Side-chain swaps in a minibinder against a bacterial HxlR-type protein

The most distinctive residue at this site is a phenylalanine in a target loop, with both interface helices of the starting binder packed around it. The target is a bacterial HTH hxlR-type domain-containing protein, possibly just one domain of it, and the binder has 65 residues. All structures and effects here come from computation, not experiment.

Target sequence: MKRMDIKSHCPINFTLEVVGDPWSLLILRDIAFFEKNTFKDFLESSERITTNILTNRLFMLEKNGILTKEPHPTDLRSSLYTLTKKGHGLIPLLIAMVKWGTKHDPHSTGHAYKNSFQEFKKNQAC

Starting binder: DLYLETYLAAKSFARLVRRKGLKPSKRFMDLAYRALFVDYDSDDKAMRAVSDLFDYMRDWIRRHQ

Predicted structure:
Amino acid sequence: MKRMDIKSHCPINFTLEVVGDPWSLLILRDIAFFEKNTFKDFLESSERITTNILTNRLFMLEKNGILTKEPHPTDLRSSLYTLTKKGHGLIPLLIAMVKWGTKHDPHSTGHAYKNSFQEFKKNQAC
Amino acid sequence: DLYLETYLAAKSFARLVRRKGLKPSKRFMDLAYRALFVDYDSDDKAMRAVSDLFDYMRDWIRRHQ
Repeated sequence: MKRMDIKSHCPINFTLEVVGDPWSLLILRDIAFFEKNTFKDFLESSERITTNILTNRLFMLEKNGILTKEPHPTDLRSSLYTLTKKGHGLIPLLIAMVKWGTKHDPHSTGHAYKNSFQEFKKNQAC
Repeated sequence: DLYLETYLAAKSFARLVRRKGLKPSKRFMDLAYRALFVDYDSDDKAMRAVSDLFDYMRDWIRRHQ
């Protein structure tokens, strides 16, 4: 009998168990603010996630109900990843992270969020 | 949550603009940035930023019906 143990039911810890790795929130950032929604799009992030890590993170995010995967309407070799209702609930957290990081990192690229809601560009990055 | 509602409204608005064959203006993107991503020292300033964004979107929709 397999049991899914977490360290505690503290809401902070529960959230860390779902998105506390170095990559999950960056994928969600890309979907939410930079119009990225394919595997190829996520590989082009500034942080240079590897294919093996990206595959695992997308699987876990789907398994945890944060995003869904659907066939791409015009490119049958790829899938579109979109946020679920549960996944949208993480957007205020991402916004708070942007504000905090922009305030405290003197080298912050927080200005990139002025381009949120544009159509995707290959060079668009946070 | 006001930020989630603001985000969803801005996202939906950007889609509407693109459906009409246009692209979201720089003014819209500046207002959305100020409403969502700028840290303010008072609730009044934060609420003004949100209000300005919604005023812009409402006026845009009225002008493009």

That phenylalanine is target F117. Nearby, the target's helices present a largely hydrophobic surface, including F33, I91, P92, I95, V98 and Y113, along with the charged K99. Each mutant is built on and compared with the parent sequence, meaning the best design so far.

Mutant 1. With L8E and L36I, binding is expected to fall far below that of the parent sequence. In binder helix 1, E8 hydrogen-bonds to target H88, which L8 only grazes. In helix 2, I36 keeps the leucine's contact with target F117 and adds I95. However, binder Y3 loses its hydrogen bond to target K99, and Y7 its packing on target A32. The pose may have shifted, but neither swap can be singled out.

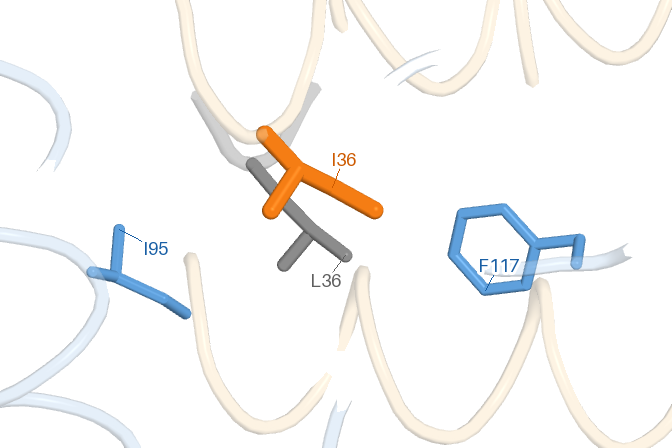
L36I beside target I95 and F117, with the old side chain gray, the new one orange and target residues blue. Here and below, any dashes link polar atoms that lie close in one sampled model; the discussion ignores those that don't recur across predictions.

Mutant 2. Following Y3D, the complex is predicted to be more stable. The tyrosine in helix 1 hydrogen-bonds to target K99, whereas the aspartate packs against P92 and I95. A shorter side chain may simply sit more comfortably here. Y3D joins the parent sequence.

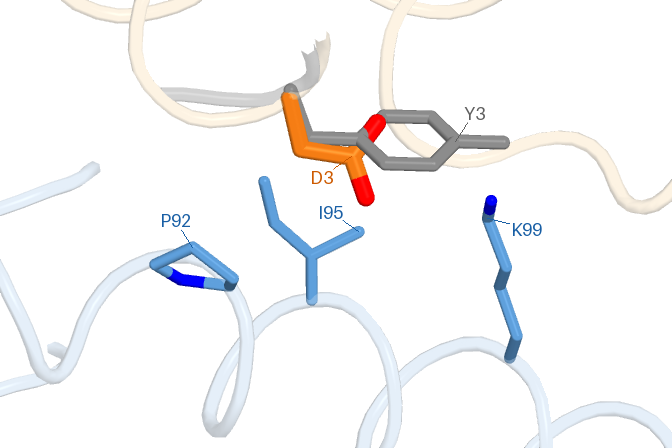
Y3D with target P92, I95 and K99.

Mutant 3. Here M29F is modeled, and it appears to leave binding about the same. In helix 2, the methionine lies against target N115 and Q118, and the phenylalanine against F117 and Q118. Neighboring binder F28 loses its own F117 contact, so one ring may just be replacing another. The swap is not kept.

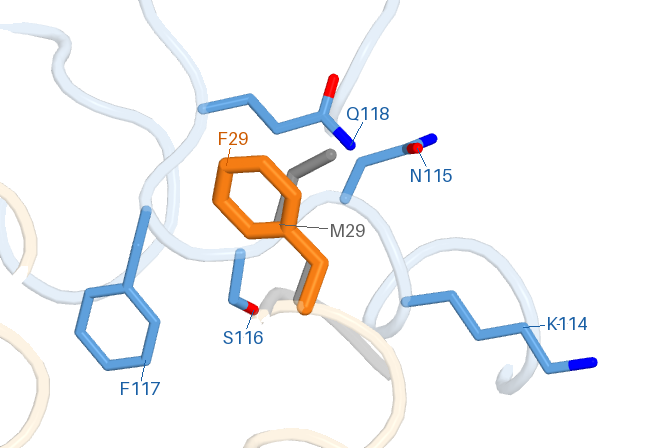
M29F along the target stretch from K114 to Q118.

Mutant 4. Once A14N and L36G are in, expected binding drops sharply. N14 in helix 1 packs on target F117 and hydrogen-bonds to its backbone, where alanine hardly reaches. G36 has no side chain to cover that ring, and glycine also tends to weaken helices. Binder D3 gains a salt bridge to target K99, but D3, L4 and Y7 each give up some packing. I suspect L36G, though it is not isolated.

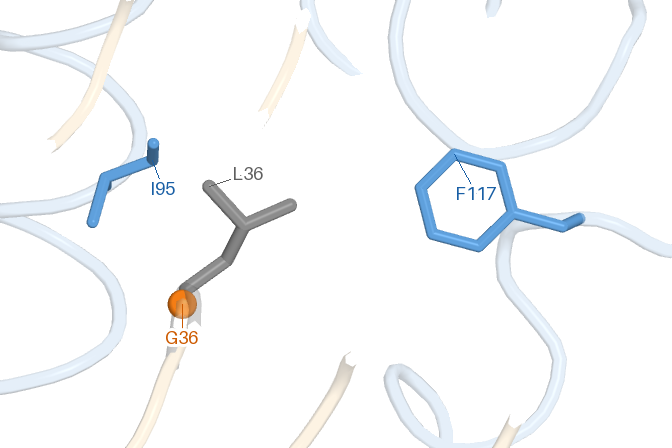
L36G near target I95 and F117.

Mutant 5. Following M29I and F37M, the modeled complex is much less stable. Binder I29 keeps target Q118 and trades N115 for K114. In helix 2, F37 spans target F33, I95, V98 and Y113, while methionine retains only V98 and Y113. Binder Y7 also comes off F117. A flexible chain probably fills this hydrophobic patch poorly, although M29I could contribute.

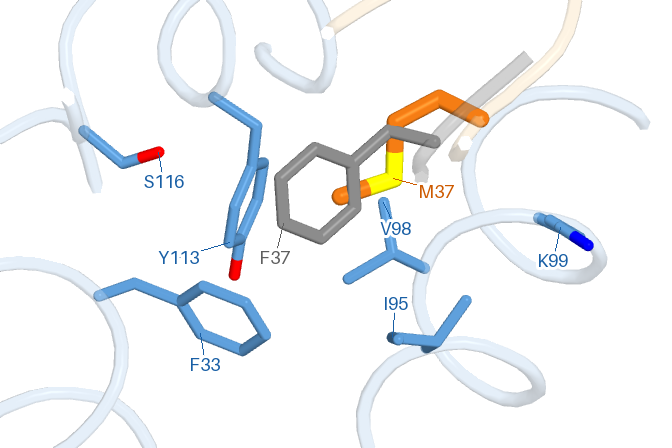
F37M among target F33, I95, V98, K99, Y113 and S116.

Mutant 6. F37L, modeled alone, appears to impair binding severely. No reliable bound arrangement emerges, so there are no new contacts to read. Leucine is hydrophobic too, which suggests that the size and flat shape of the ring matter for reaching from target F33 to Y113.

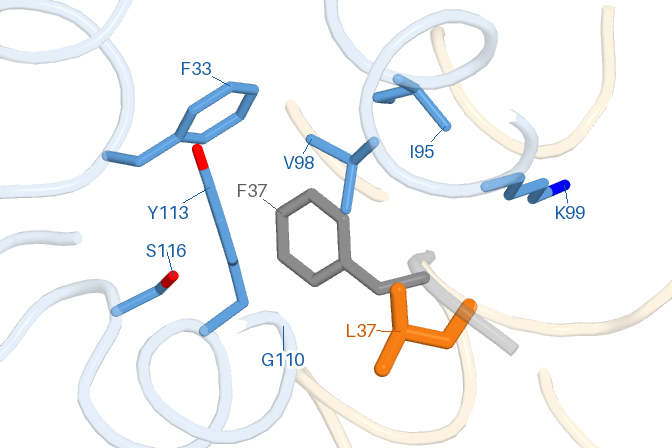
F37L laid onto the earlier design's pose, with target residues including F33, I95, V98 and Y113.

Mutant 7. With Y7F and L36T, binding is expected to decrease greatly. Binder F7 still packs on target F33, I91 and F117, but loses both the packing on A32 and the hydroxyl's hydrogen bond to that backbone. The smaller, more polar T36 only brushes F117. New contacts elsewhere, including a salt bridge from binder D3 to target K99, do not compensate. Either swap could be responsible.

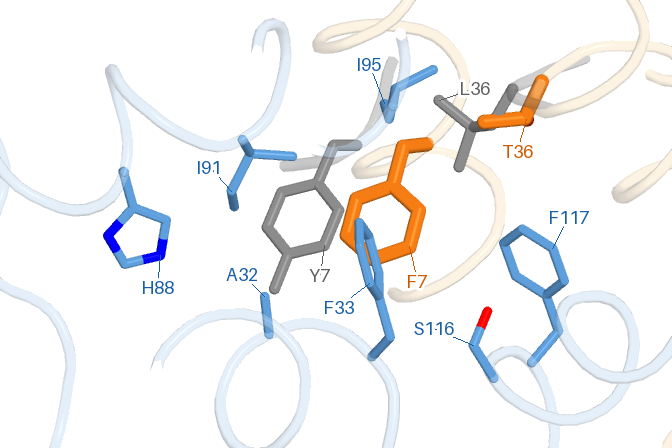
Y7F and L36T with target residues including A32, F33, I91 and F117.

Mutant 8. Following L36A, the predicted complex is far less stable, and the binder cannot be placed with confidence. Alanine suits helices, so the likely problem is the loss of leucine's bulk against target F117. That could also account for the glycine and threonine mutants.

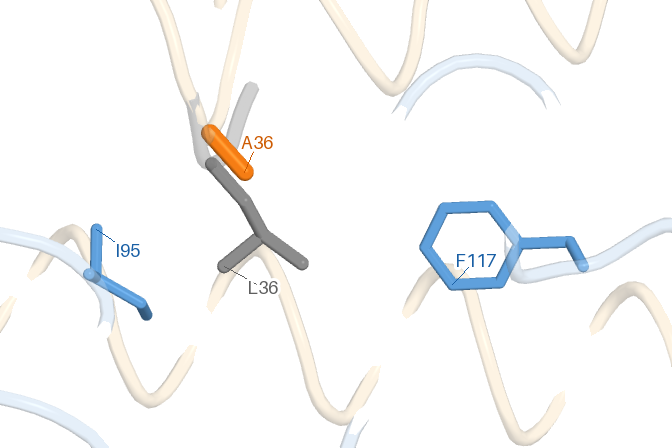
L36A near target I95 and F117.

Mutant 9. Modeling S12A with M29N leaves binding essentially unaffected. Position 12 in binder helix 1 makes no lasting target contact as either residue. N29 replaces the methionine's packing on target N115 and Q118 with a hydrogen bond to Q118, apparently an even trade. Neither swap is kept.

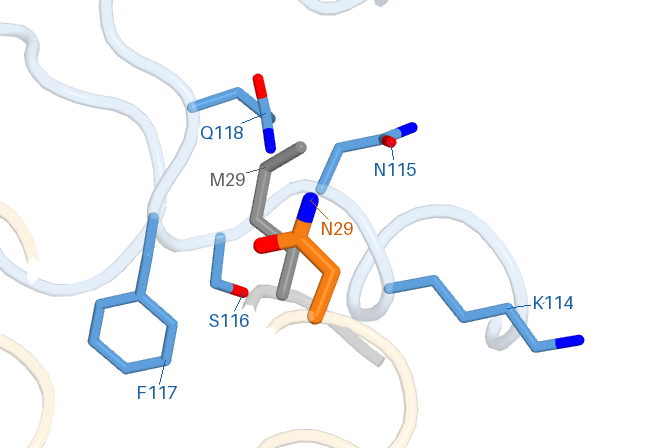
M29N beside target N115, Q118 and their neighbors.

Mutant 10. With M29N alone, binding is expected to stay level with the parent sequence. This time the asparagine rests on target Q118 without the hydrogen bond, so that bond looks dispensable, as does S12A. The parent sequence keeps M29.

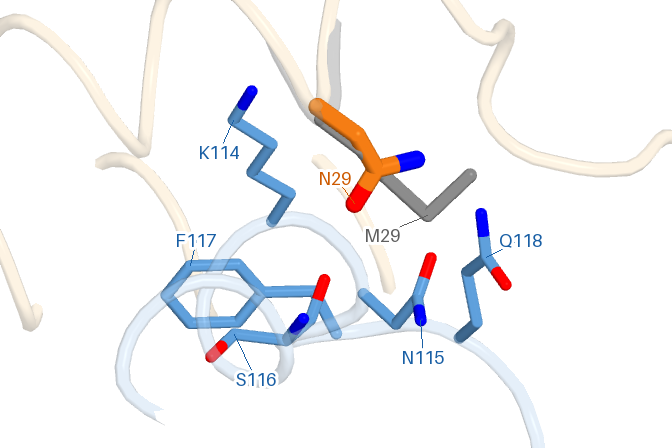
M29N with target residues K114 through Q118.

Mutant 11. Following A14I and M29F, the complex is predicted to be more stable. Binder I14 packs on target F117, which alanine scarcely touches, and F29 lies against F117 and Q118. Binder F37 adds target S116. Meanwhile binder A10 leaves F117, K11 loses its salt bridge to target E35, and R18 its hydrogen bond to the F117 backbone. Since M29F alone is neutral, the gain probably comes from I14 covering the ring, by itself or with F29. Both swaps are carried forward.

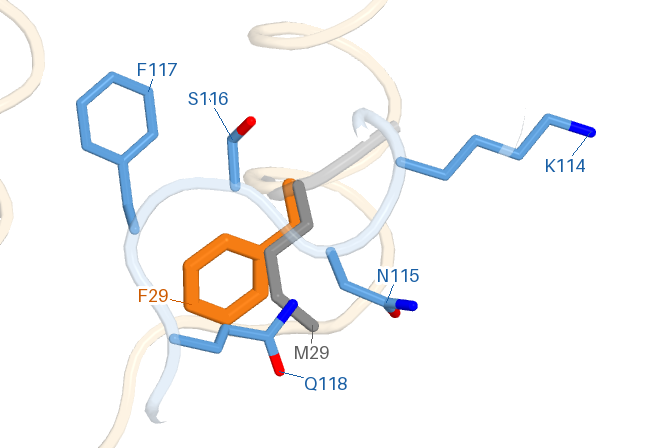
M29F against the target stretch that includes F117 and Q118.

Mutant 12. The modeled swap is Y7A, and it appears to weaken binding drastically. The tyrosine packs on target A32, F33, I91 and F117 and hydrogen-bonds to the A32 backbone, while alanine just grazes I91. Binder L8, K11 and A32 pick up contacts, but these seem a poor substitute for a ring linking the target's helices to its loop.

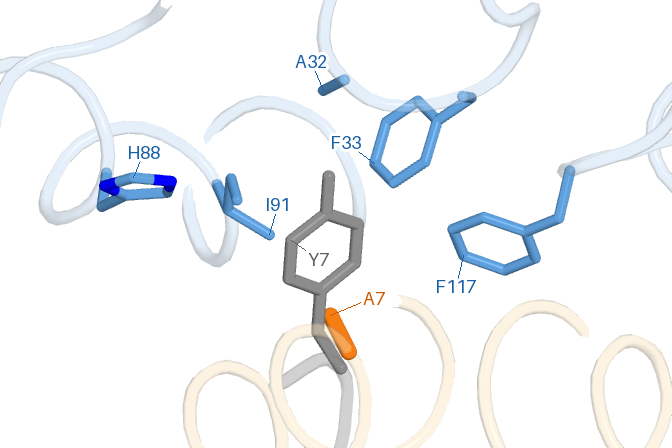
Y7A with target A32, F33, H88, I91 and F117.

Mutant 13. Once D3G and R18N are introduced, expected binding stays about level. G3 gives up the packing on target P92 and hardly meets I95. N18 in helix 1 drops the salt bridge that R18 now makes with target E35, but binder K11 takes it over. This hints that the benefit of Y3D lies more in removing tyrosine than in adding charge. Neither swap is kept.

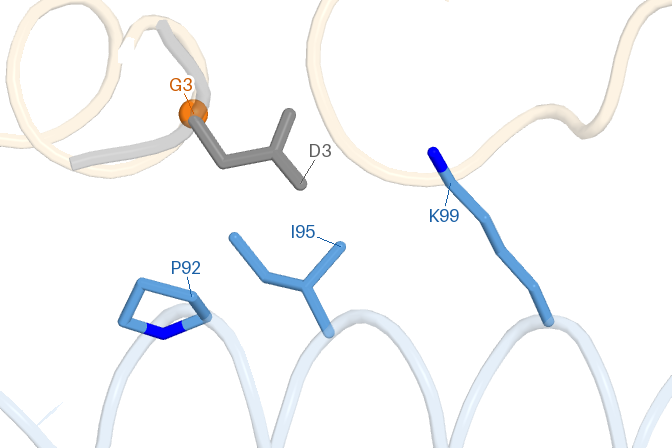
D3G near target P92, I95 and K99.

Mutant 14. Following L4N, the modeled complex is less stable. The leucine in helix 1 covers target H88, I91 and P92, whereas asparagine keeps only P92. A polar amide is probably a poor match for this mostly nonpolar surface, and L4 stays.

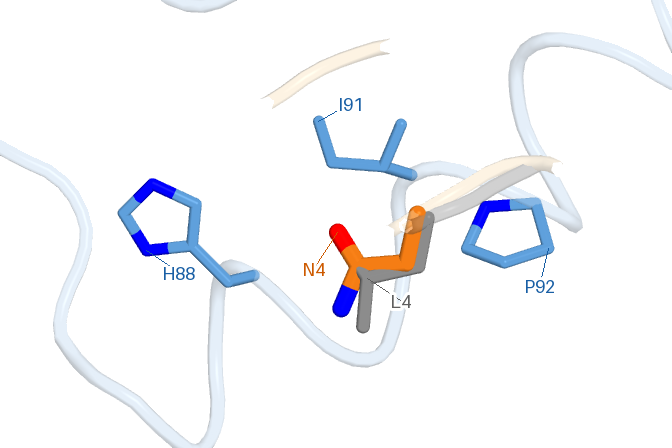
L4N with target H88, I91 and P92.

Mutant 15. V38I and A46H, modeled together, appear to enhance binding. Position 38, in a binder loop, only skims target K99 as either valine or isoleucine. H46 in helix 3 also brushes K99, where alanine has no steady contact. Such faint contacts do not explain the gain or show which swap matters. Both enter the parent sequence.

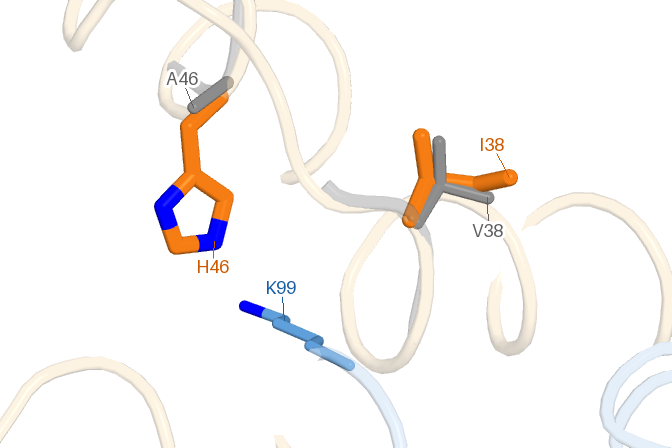
V38I and A46H near target K99.

Mutant 16. With L36R and F37L, binding is expected to plunge, and no dependable pose is found. Arginine puts a charge where leucine meets target F117, while F37L removes the ring from the patch around I95 and V98. F37L is very damaging alone on an earlier parent sequence, so this says little about R36.

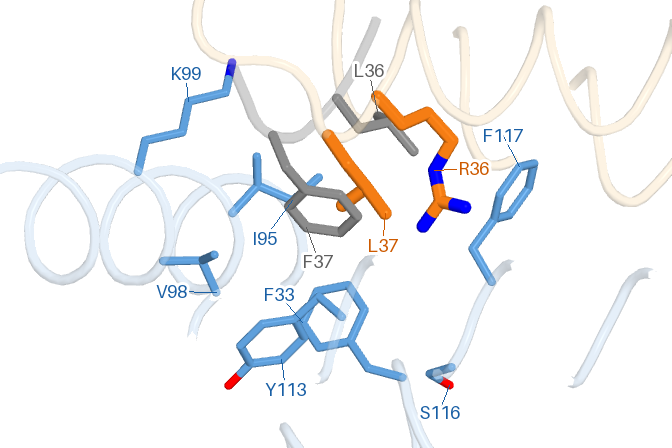
L36R and F37L with target residues including F33, I95, V98, Y113 and F117.

Mutant 17. Following L4F and F37L, the predicted complex is much less stable, again with no trustworthy pose. Binder L4 packs on target H88 and P92 in the parent sequence, but whether a ring fits there remains open. Losing binder F37 could explain the result by itself.

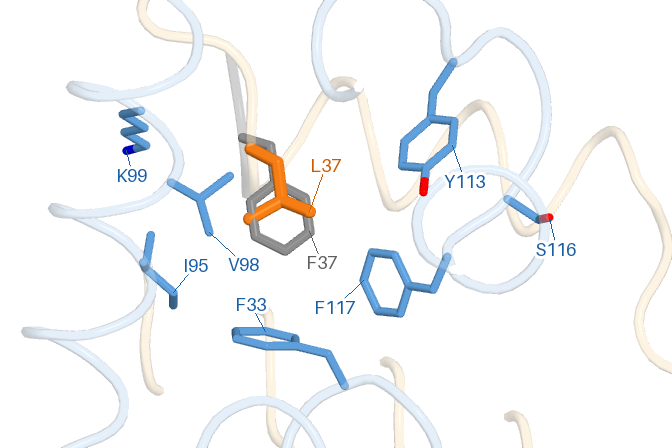
F37L with target residues including F33, I95, V98 and Y113.

The best design overall is mutant 15, carrying Y3D, A14I, M29F, V38I and A46H. Its modeled interface is confident, and it is predicted to bind far better than the starting binder.

Final binder: DLDLETYLAAKSFIRLVRRKGLKPSKRFFDLAYRALFIDYDSDDKHMRAVSDLFDYMRDWIRRHQ

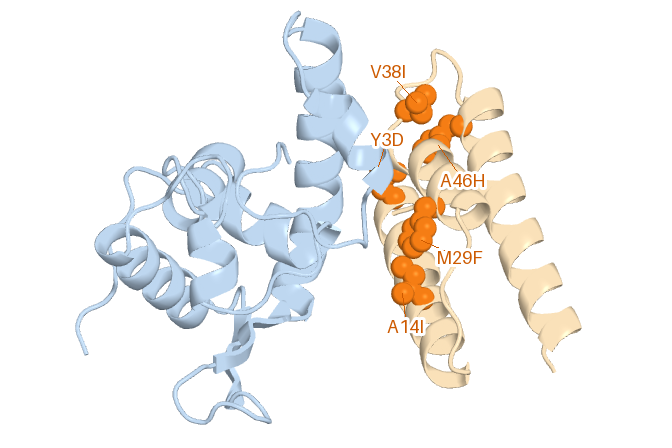
The whole final complex, with the target pale blue, the binder pale orange and side chains that differ from the start as orange spheres.

For this target, the predictions favor a hydrophobic wrap around F117, with leucine at binder position 36, tyrosine at 7 and probably isoleucine at 14. Binder Y7 also reaches the target's A32 backbone, though its hydroxyl is never tested alone. Position 37 wants phenylalanine across target F33, I95, V98 and Y113, and position 4 prefers leucine to a polar side chain near H88 and P92. Position 3 does better with a small residue than with tyrosine, position 29 is tolerant, and I38 with H46 is favored for unclear reasons. Avoid shrinking Y7, L36 or F37, and do not count on new hydrogen bonds or salt bridges to repay lost packing.